Minibinder design against an archaeal EVE domain-containing protein

The starting design was a helical, 68-residue minibinder that lay with its first helix along the target, an EVE domain-containing protein from a Nitrososphaeria archaeon. All structures and binding effects here were computed, and none was tested experimentally.

Target: MVKSYLLRIADQSNEAVIFERRCYYTSLKRRFSRGDYVFFLMKREADSIIGYGVVDSVKELADITDSEERDFCINNRRYTKIELSEVHRFERHLPLRLVFPGLHRLGRALHGLELNEIEVRRIFDLEKICMEDEELWRKYVELGRRAKIL

Starting design: MTREERLKKLEISDLEMFVYDALDRRGYSFEDAEKAFEKLEEEWLKSGMTAAEFIKELKEELKKVDKQ

Predicted starting complex, target first:
């Protein structure tokens, strides 16, 4: 079964590793599998989903042979390397508060959070609408703000 | 798809997110949540309310149930 996760990006150097080298290094104990989706969360002014990747393979530190790569993993205490078959940046970042308004599950730590099918579908739906109809996106954001329920 | 149709789809998504989250935290299965959502979506459409208004009423009903 394909699973989906939120993965936090700490800074811009880690962002380049993901979108240019198709790699993500983590200390998480999640069992990532080929075909899993990973949605990247980065904090700018607010937490935002900036893109996603598809897992190709997973390597543990023992399987990483390049000395500079091993040193990087050790120095940053990241002992699992996720290799991605695909990476996709969103042209417009999706503020997390608008994607998942008031969800109980967001009271937990966000890094490594497993997403359900409904949450994944919503991310893609919002990204598509945001890109296809910016005016509708602004209206939707305003409607949610005015209702104070979202 | 028209803009109004896209907006309605977003409202359906808002309701769906709320219902699944509310039932998940109360121990219901994904299948049970799906059945509940189908019934609540039908009720919502008949009500003439916005999704936000309907969700607000559902929150009040859940508060009553949670206190029993």

At one end of that helix, binder R3 and R6 paired with an acidic patch on the target, formed by E132, D133 and E135. In the middle, binder L10 rested on target I129 and Y140, while D14 and E16 formed salt bridges with target R122 and R121. Further along, binder M17 lay among target F100, L103, I118, E119 and R122. Each candidate was made from the best design so far, called the baseline, and compared with it.

1. D24→E. Of the baseline and this candidate, the better predicted binder was the candidate. Near the end of helix 1, D24 had only grazed target R105, whereas glutamate formed a salt bridge with it, probably thanks to its extra methylene. Binder D21 also gained a hydrogen bond to target H104. The candidate became the baseline.

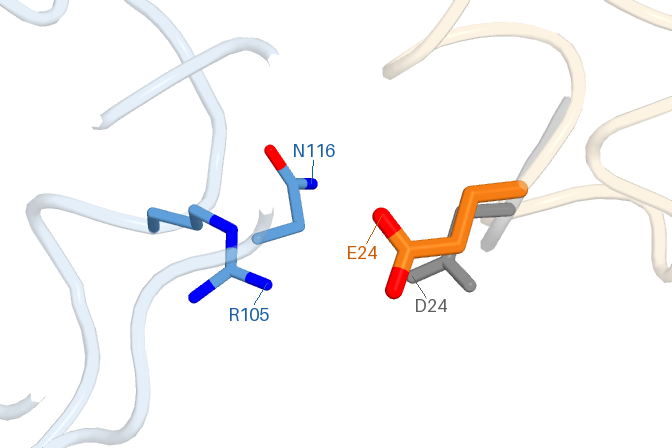
D24→E beside target R105 and N116, with the old side chain gray, the new one orange and target residues blue. Throughout, dashed lines are the polar contacts of just the one model drawn; some don't hold up in repeat predictions, and the text doesn't count them.

2. K59→E. With this edit, recognition of the target was expected to deteriorate. K59, on helix 3, had leaned on target L150, and the shorter, acidic glutamate found no lasting partner. Losing that contact may explain the decline, and the baseline stayed.

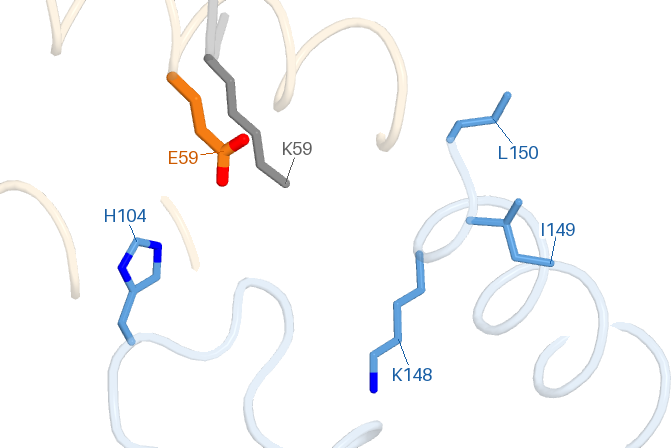
K59→E with target H104, K148, I149 and L150.

3. A52→N. The predicted affinity conferred by this edit roughly equaled that of the baseline. On helix 3, alanine had made no consistent contact, and asparagine reached target I149. A polar amide against a hydrocarbon side chain apparently added little, and the edit was not kept.

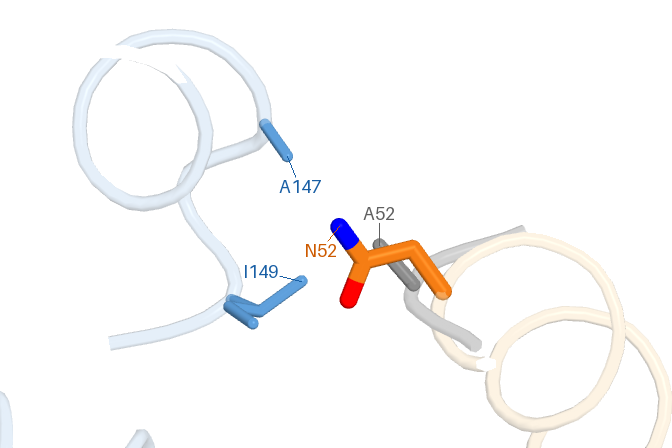
A52→N near target A147 and I149.

4. R3→S + D21→S. Relative to the baseline, these edits weakened the modeled association. R3 had formed salt bridges with target D133 and E135 and lain against L136, but serine offered only a hydrogen bond to D133. S21 still bonded to target H104 but lost L103, and binder M17 traded target L103 for P101. The missing arginine was a plausible cause, though the edits were not separated. Both were dropped.

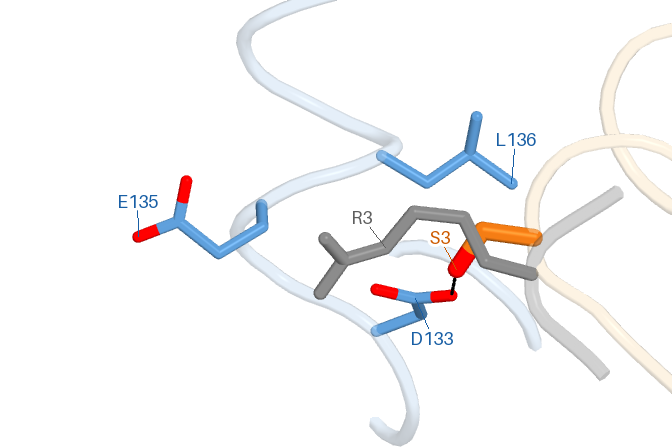
R3→S with target D133, E135 and L136.

5. L10→F + E16→D + D21→E. Between this candidate and the baseline, the better predicted binder was the baseline, by far. These helix 1 positions had contacted target I129 and Y140, I118 and R121, and L103 and H104, respectively. The candidate could not be placed reliably, so no single edit could be blamed.

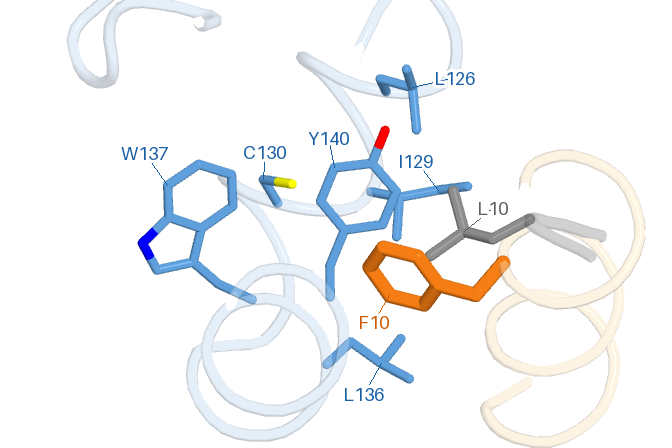
L10→F among target L126, I129, L136 and Y140.

6. R3→Q. Recognition of the target was predicted to deteriorate with this edit. Glutamine still touched target L136 and hydrogen-bonded to K139, and binder L7 picked up target L143, but the salt bridges to D133 and E135 were gone. This lone edit suggested that the acidic patch favored a positive charge over a neutral polar group. R3 stayed.

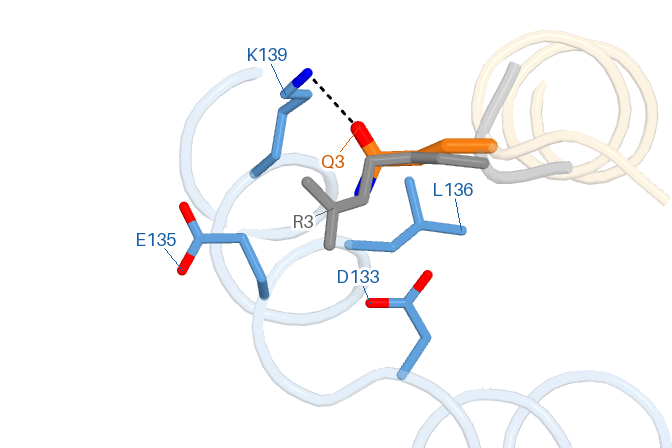
R3→Q with target D133, E135, L136 and K139.

7. L10→I + K59→N. The affinity computed for this pair trailed far behind that of the baseline. Isoleucine touched target I129 and Y140 just as leucine had, while N59 lost target L150. The contacts did not account for so large a drop, though β-branched isoleucine may have fitted the helix or the surface less well. The pair was discarded.

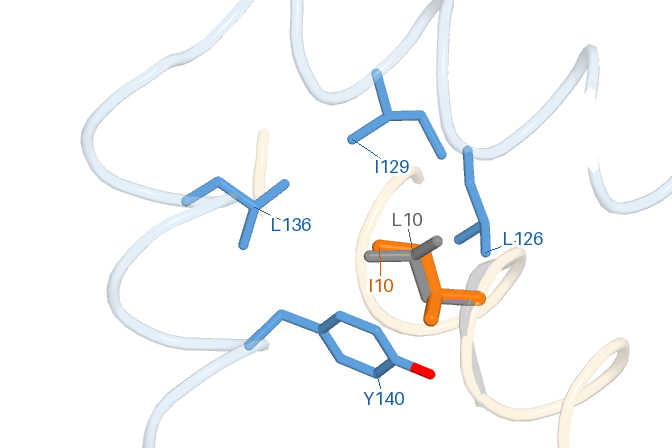
L10→I among target L126, I129, L136 and Y140.

8. R6→L + E16→L + D21→F. Relative to the baseline, these edits weakened the predicted association. L6 touched target I129 and E132 but gave up arginine's salt bridges to E132 and D133. L16 kept target I118 without the bridge to R121, and F21 kept L103 without the hydrogen bond to H104. Binder R3 and L7 also came away from target L136. Nonpolar contact seemingly could not replace the polar pairings, and the baseline stood.

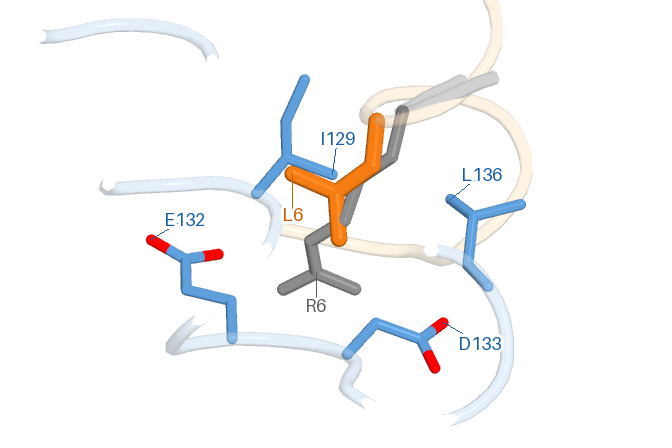
R6→L with target I129, E132, D133 and L136.

9. E16→D + R25→K + K59→P. Of the two designs, the baseline was by far the better predicted binder. The original residues had contacted target I118 and R121, H104, and L150, respectively, and the candidate had no dependable binding position. Aspartate may have been too short for R121, or proline may have disrupted helix 3.

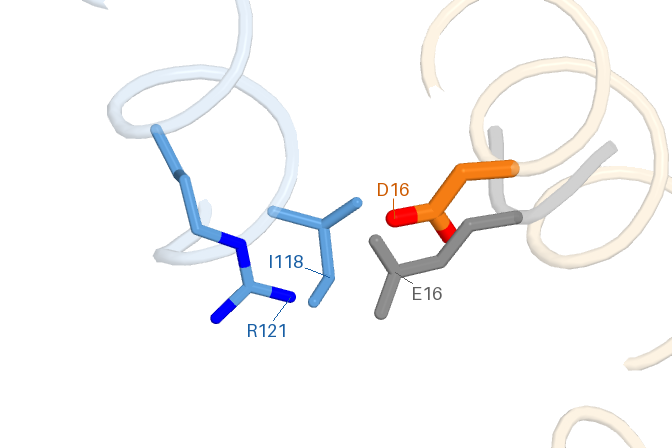
E16→D, overlaid on the baseline pose, with target I118 and R121.

10. L10→M + S13→Y + Y20→A. With these edits, recognition was expected to deteriorate sharply. They altered the residue against target I129 and Y140, put a bulky ring where serine had hydrogen-bonded to R122, and removed the ring lying on I118. The modeled placement was too uncertain to separate their effects, and none was kept.

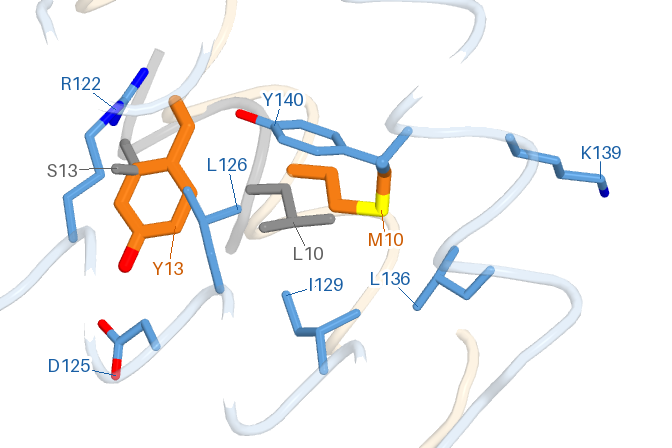
L10→M + S13→Y with target R122, D125, I129 and Y140.

11. L10→K. The predicted affinity conferred by this edit fell far below that of the baseline, and no convincing complex emerged. Leucine had covered a nonpolar surface at target I129 and Y140, where burying a charge would probably be costly. L10 stayed.

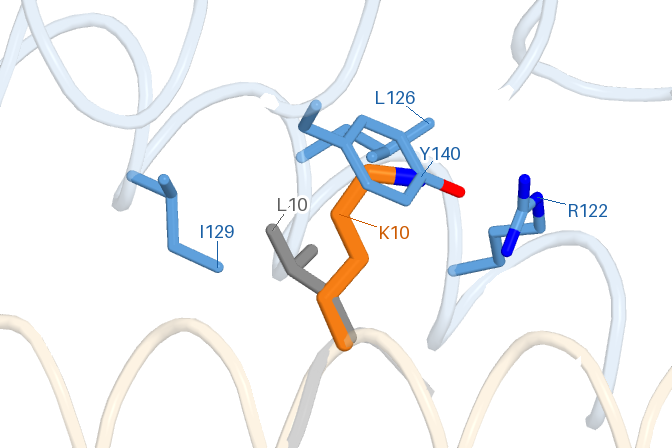
L10→K, overlaid on the baseline pose, with target R122, L126, I129 and Y140.

12. R6→E + F30→G. Relative to the baseline, this pair greatly weakened the modeled association and left the pose unresolved. An acid replaced the arginine that had paired with target E132 and D133, and helix 2 lost the ring that had touched target N116. Charge repulsion and a floppier helix were both possible causes. Neither edit was retained.

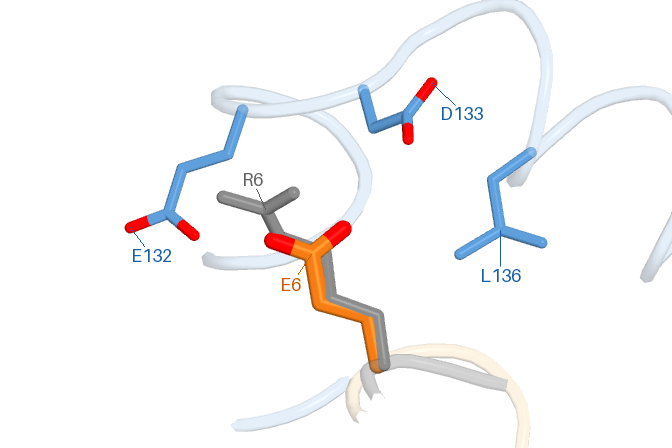
R6→E, overlaid on the baseline pose, with target E132, D133 and L136.

13. L10→F + E24→Q. The better predicted binder was the baseline, by a wide margin, and the candidate's placement was unreliable. Phenylalanine may have crowded target I129 and Y140, while glutamine removed the charge that had paired with R105. Every candidate that replaced L10 had fared badly, hinting at a close fit, though only lysine was tried alone.

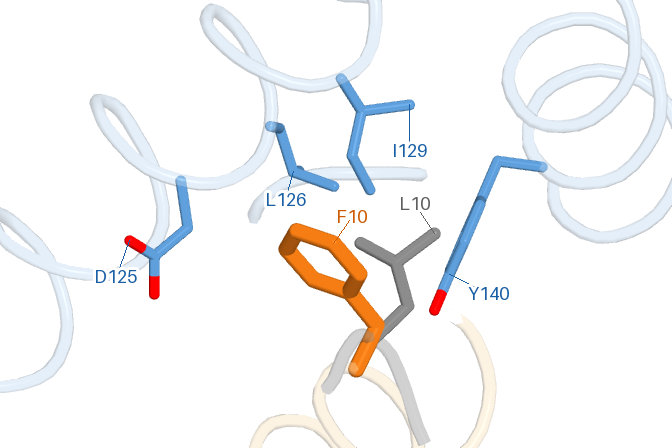
L10→F with target D125, L126, I129 and Y140.

14. E16→I. Recognition was predicted to deteriorate steeply with this edit, which yielded no trustworthy pose. Glutamate had both lain against target I118 and paired with R121, and isoleucine could not supply the charge. Leucine here had cost less in candidate 8, despite two accompanying edits, so shape may also have mattered. E16 stayed.

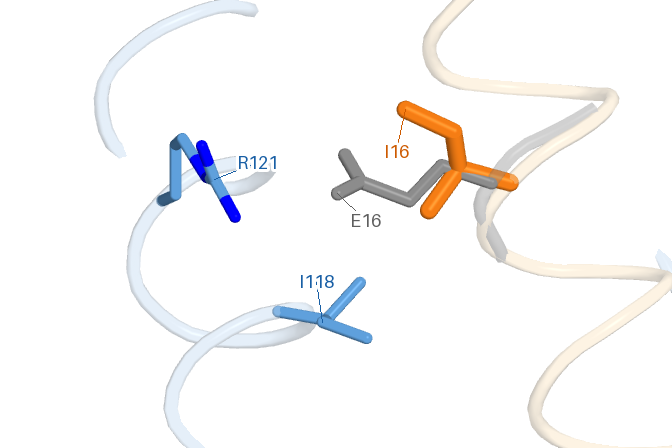
E16→I beside target I118 and R121.

15. M17→V + D21→S + K59→E. The predicted affinity conferred by these edits far exceeded that of the baseline. The binder shifted, with V17 keeping target F100, I118, E119 and R122 but leaving L103. S21 hydrogen-bonded to target E119 instead of H104, and E59 formed a salt bridge with R105. Binder R3 and L7 gained target K139, and L7 also reached Y140, while R6 lost its bridge to target E132 and R25 left H104. K59→E and D21→S had each appeared in poorer candidates, so the smaller valine may have allowed a seating that suited them, but it was never tried alone. All three entered the baseline.

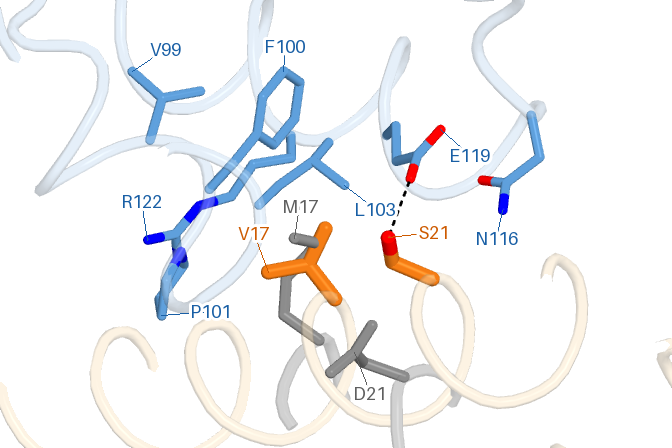
M17→V + D21→S with target F100, L103, E119 and R122.

16. F30→R. Relative to the new baseline, this edit left the modeled association about the same. The phenylalanine on helix 2 had lain across target N116, E117 and I118, whereas arginine formed a salt bridge with E117. Binder E24 also drew away from target N116 and the like-charged E119. Gains and losses seemed to cancel, and F30 stayed.

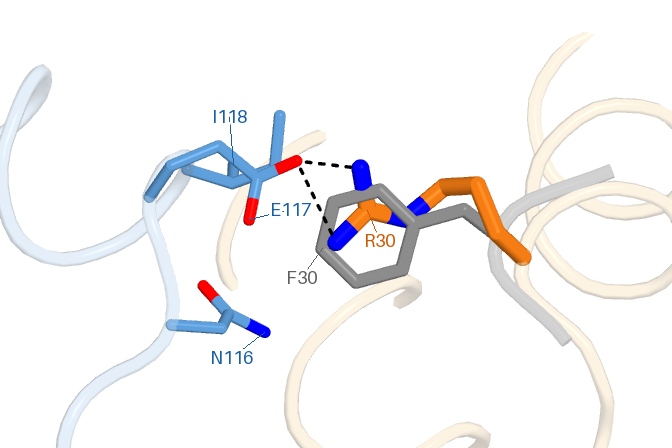
F30→R with target N116, E117 and I118.

17. F30→L + E59→R. Of the two designs, the baseline was the better predicted binder. Leucine only brushed target E117, and R59 touched G102 in place of the salt bridge to R105. Binder R25 gained target L106, but L7 lost K139. Reduced packing or a positive charge near R105 could have been responsible, and both edits were dropped.

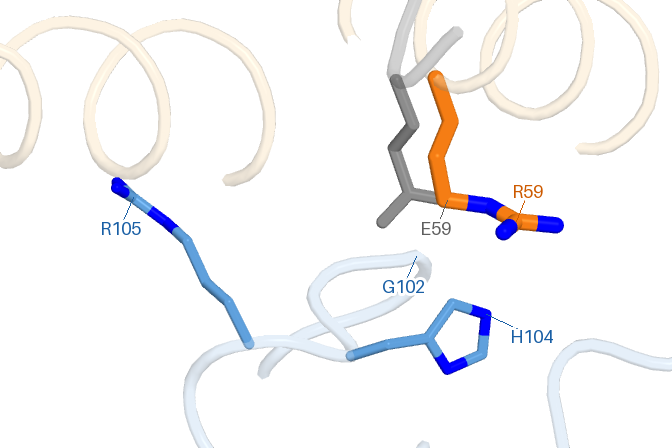
E59→R with target G102, H104 and R105.

18. E24→M + E59→N. With these edits, recognition was expected to improve. Since the shift, E24 had hydrogen-bonded to target N116 but sat close to the acidic E119. Methionine kept contact with N116 without that charge. N59 gave up the R105 bridge and barely reached target G102, while binder E11, V17 and I55 lost target L143, I118 and P101, respectively. Relief of repulsion may have outweighed these losses, though neither edit was isolated. Both were carried forward.

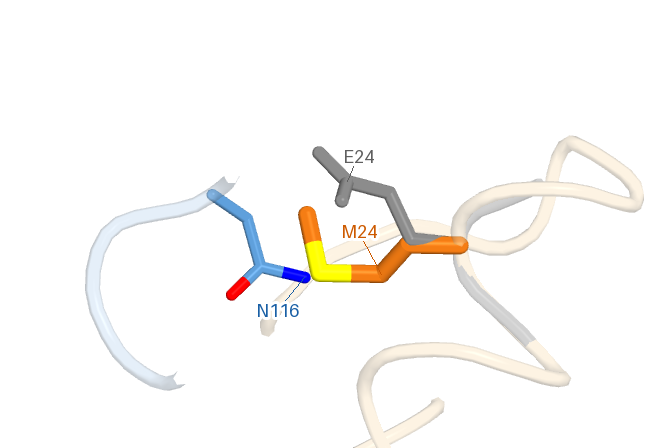
E24→M beside target N116.

19. R3→Y + R6→E. The affinity computed for this pair trailed the baseline's by far, with no reliable pose. Both arginines had paired with target D133 and lain against L136. Removing both positive charges and adding an acid probably set this end of the helix against the acidic patch. The baseline stayed.

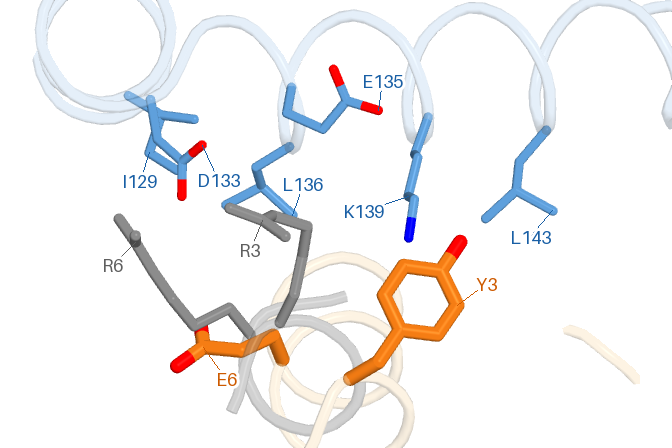
R3→Y + R6→E, overlaid on the baseline pose, with target D133, E135, L136 and K139.

The best design overall was candidate 18, which differed from the start by M17→V + D21→S + D24→M + K59→N. It was predicted to bind far better than the starting design, with a confidently modeled interface.

Final design: MTREERLKKLEISDLEVFVYSALMRRGYSFEDAEKAFEKLEEEWLKSGMTAAEFIKELNEELKKVDKQ

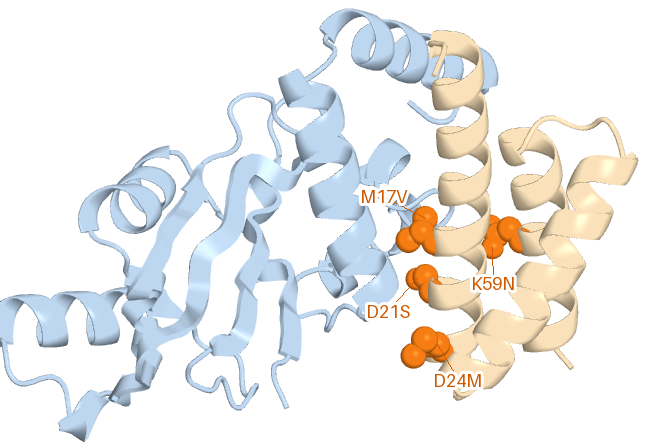
The final complex, with the target pale blue, the binder pale orange and side chains that differ from the start as orange spheres.

The predictions favored a binder whose first helix matched the target's alternating charged and nonpolar patches. That meant arginines at binder positions 3 and 6 for target D133, and leucines at 7 and 10 for the surface around target I129, L136 and Y140. The target's R121 and R122 suited acids at binder 16 and 14, with S13 adding a hydrogen bond, although D14 and L7 were never varied.

Further along, the favored combination was a compact V17 against target F100, a small polar S21 bonding to E119, and an uncharged M24 on N116. Binder R25 paired with target E119, and Y20 and F30 covered I118, though arginine served about as well at 30. The effect of position 59 appeared to depend on the pose and on accompanying edits. The models argued against replacing L10 or E16, neutralizing or reversing the charges at 3 and 6, and, more tentatively, leaving an acid next to target E119.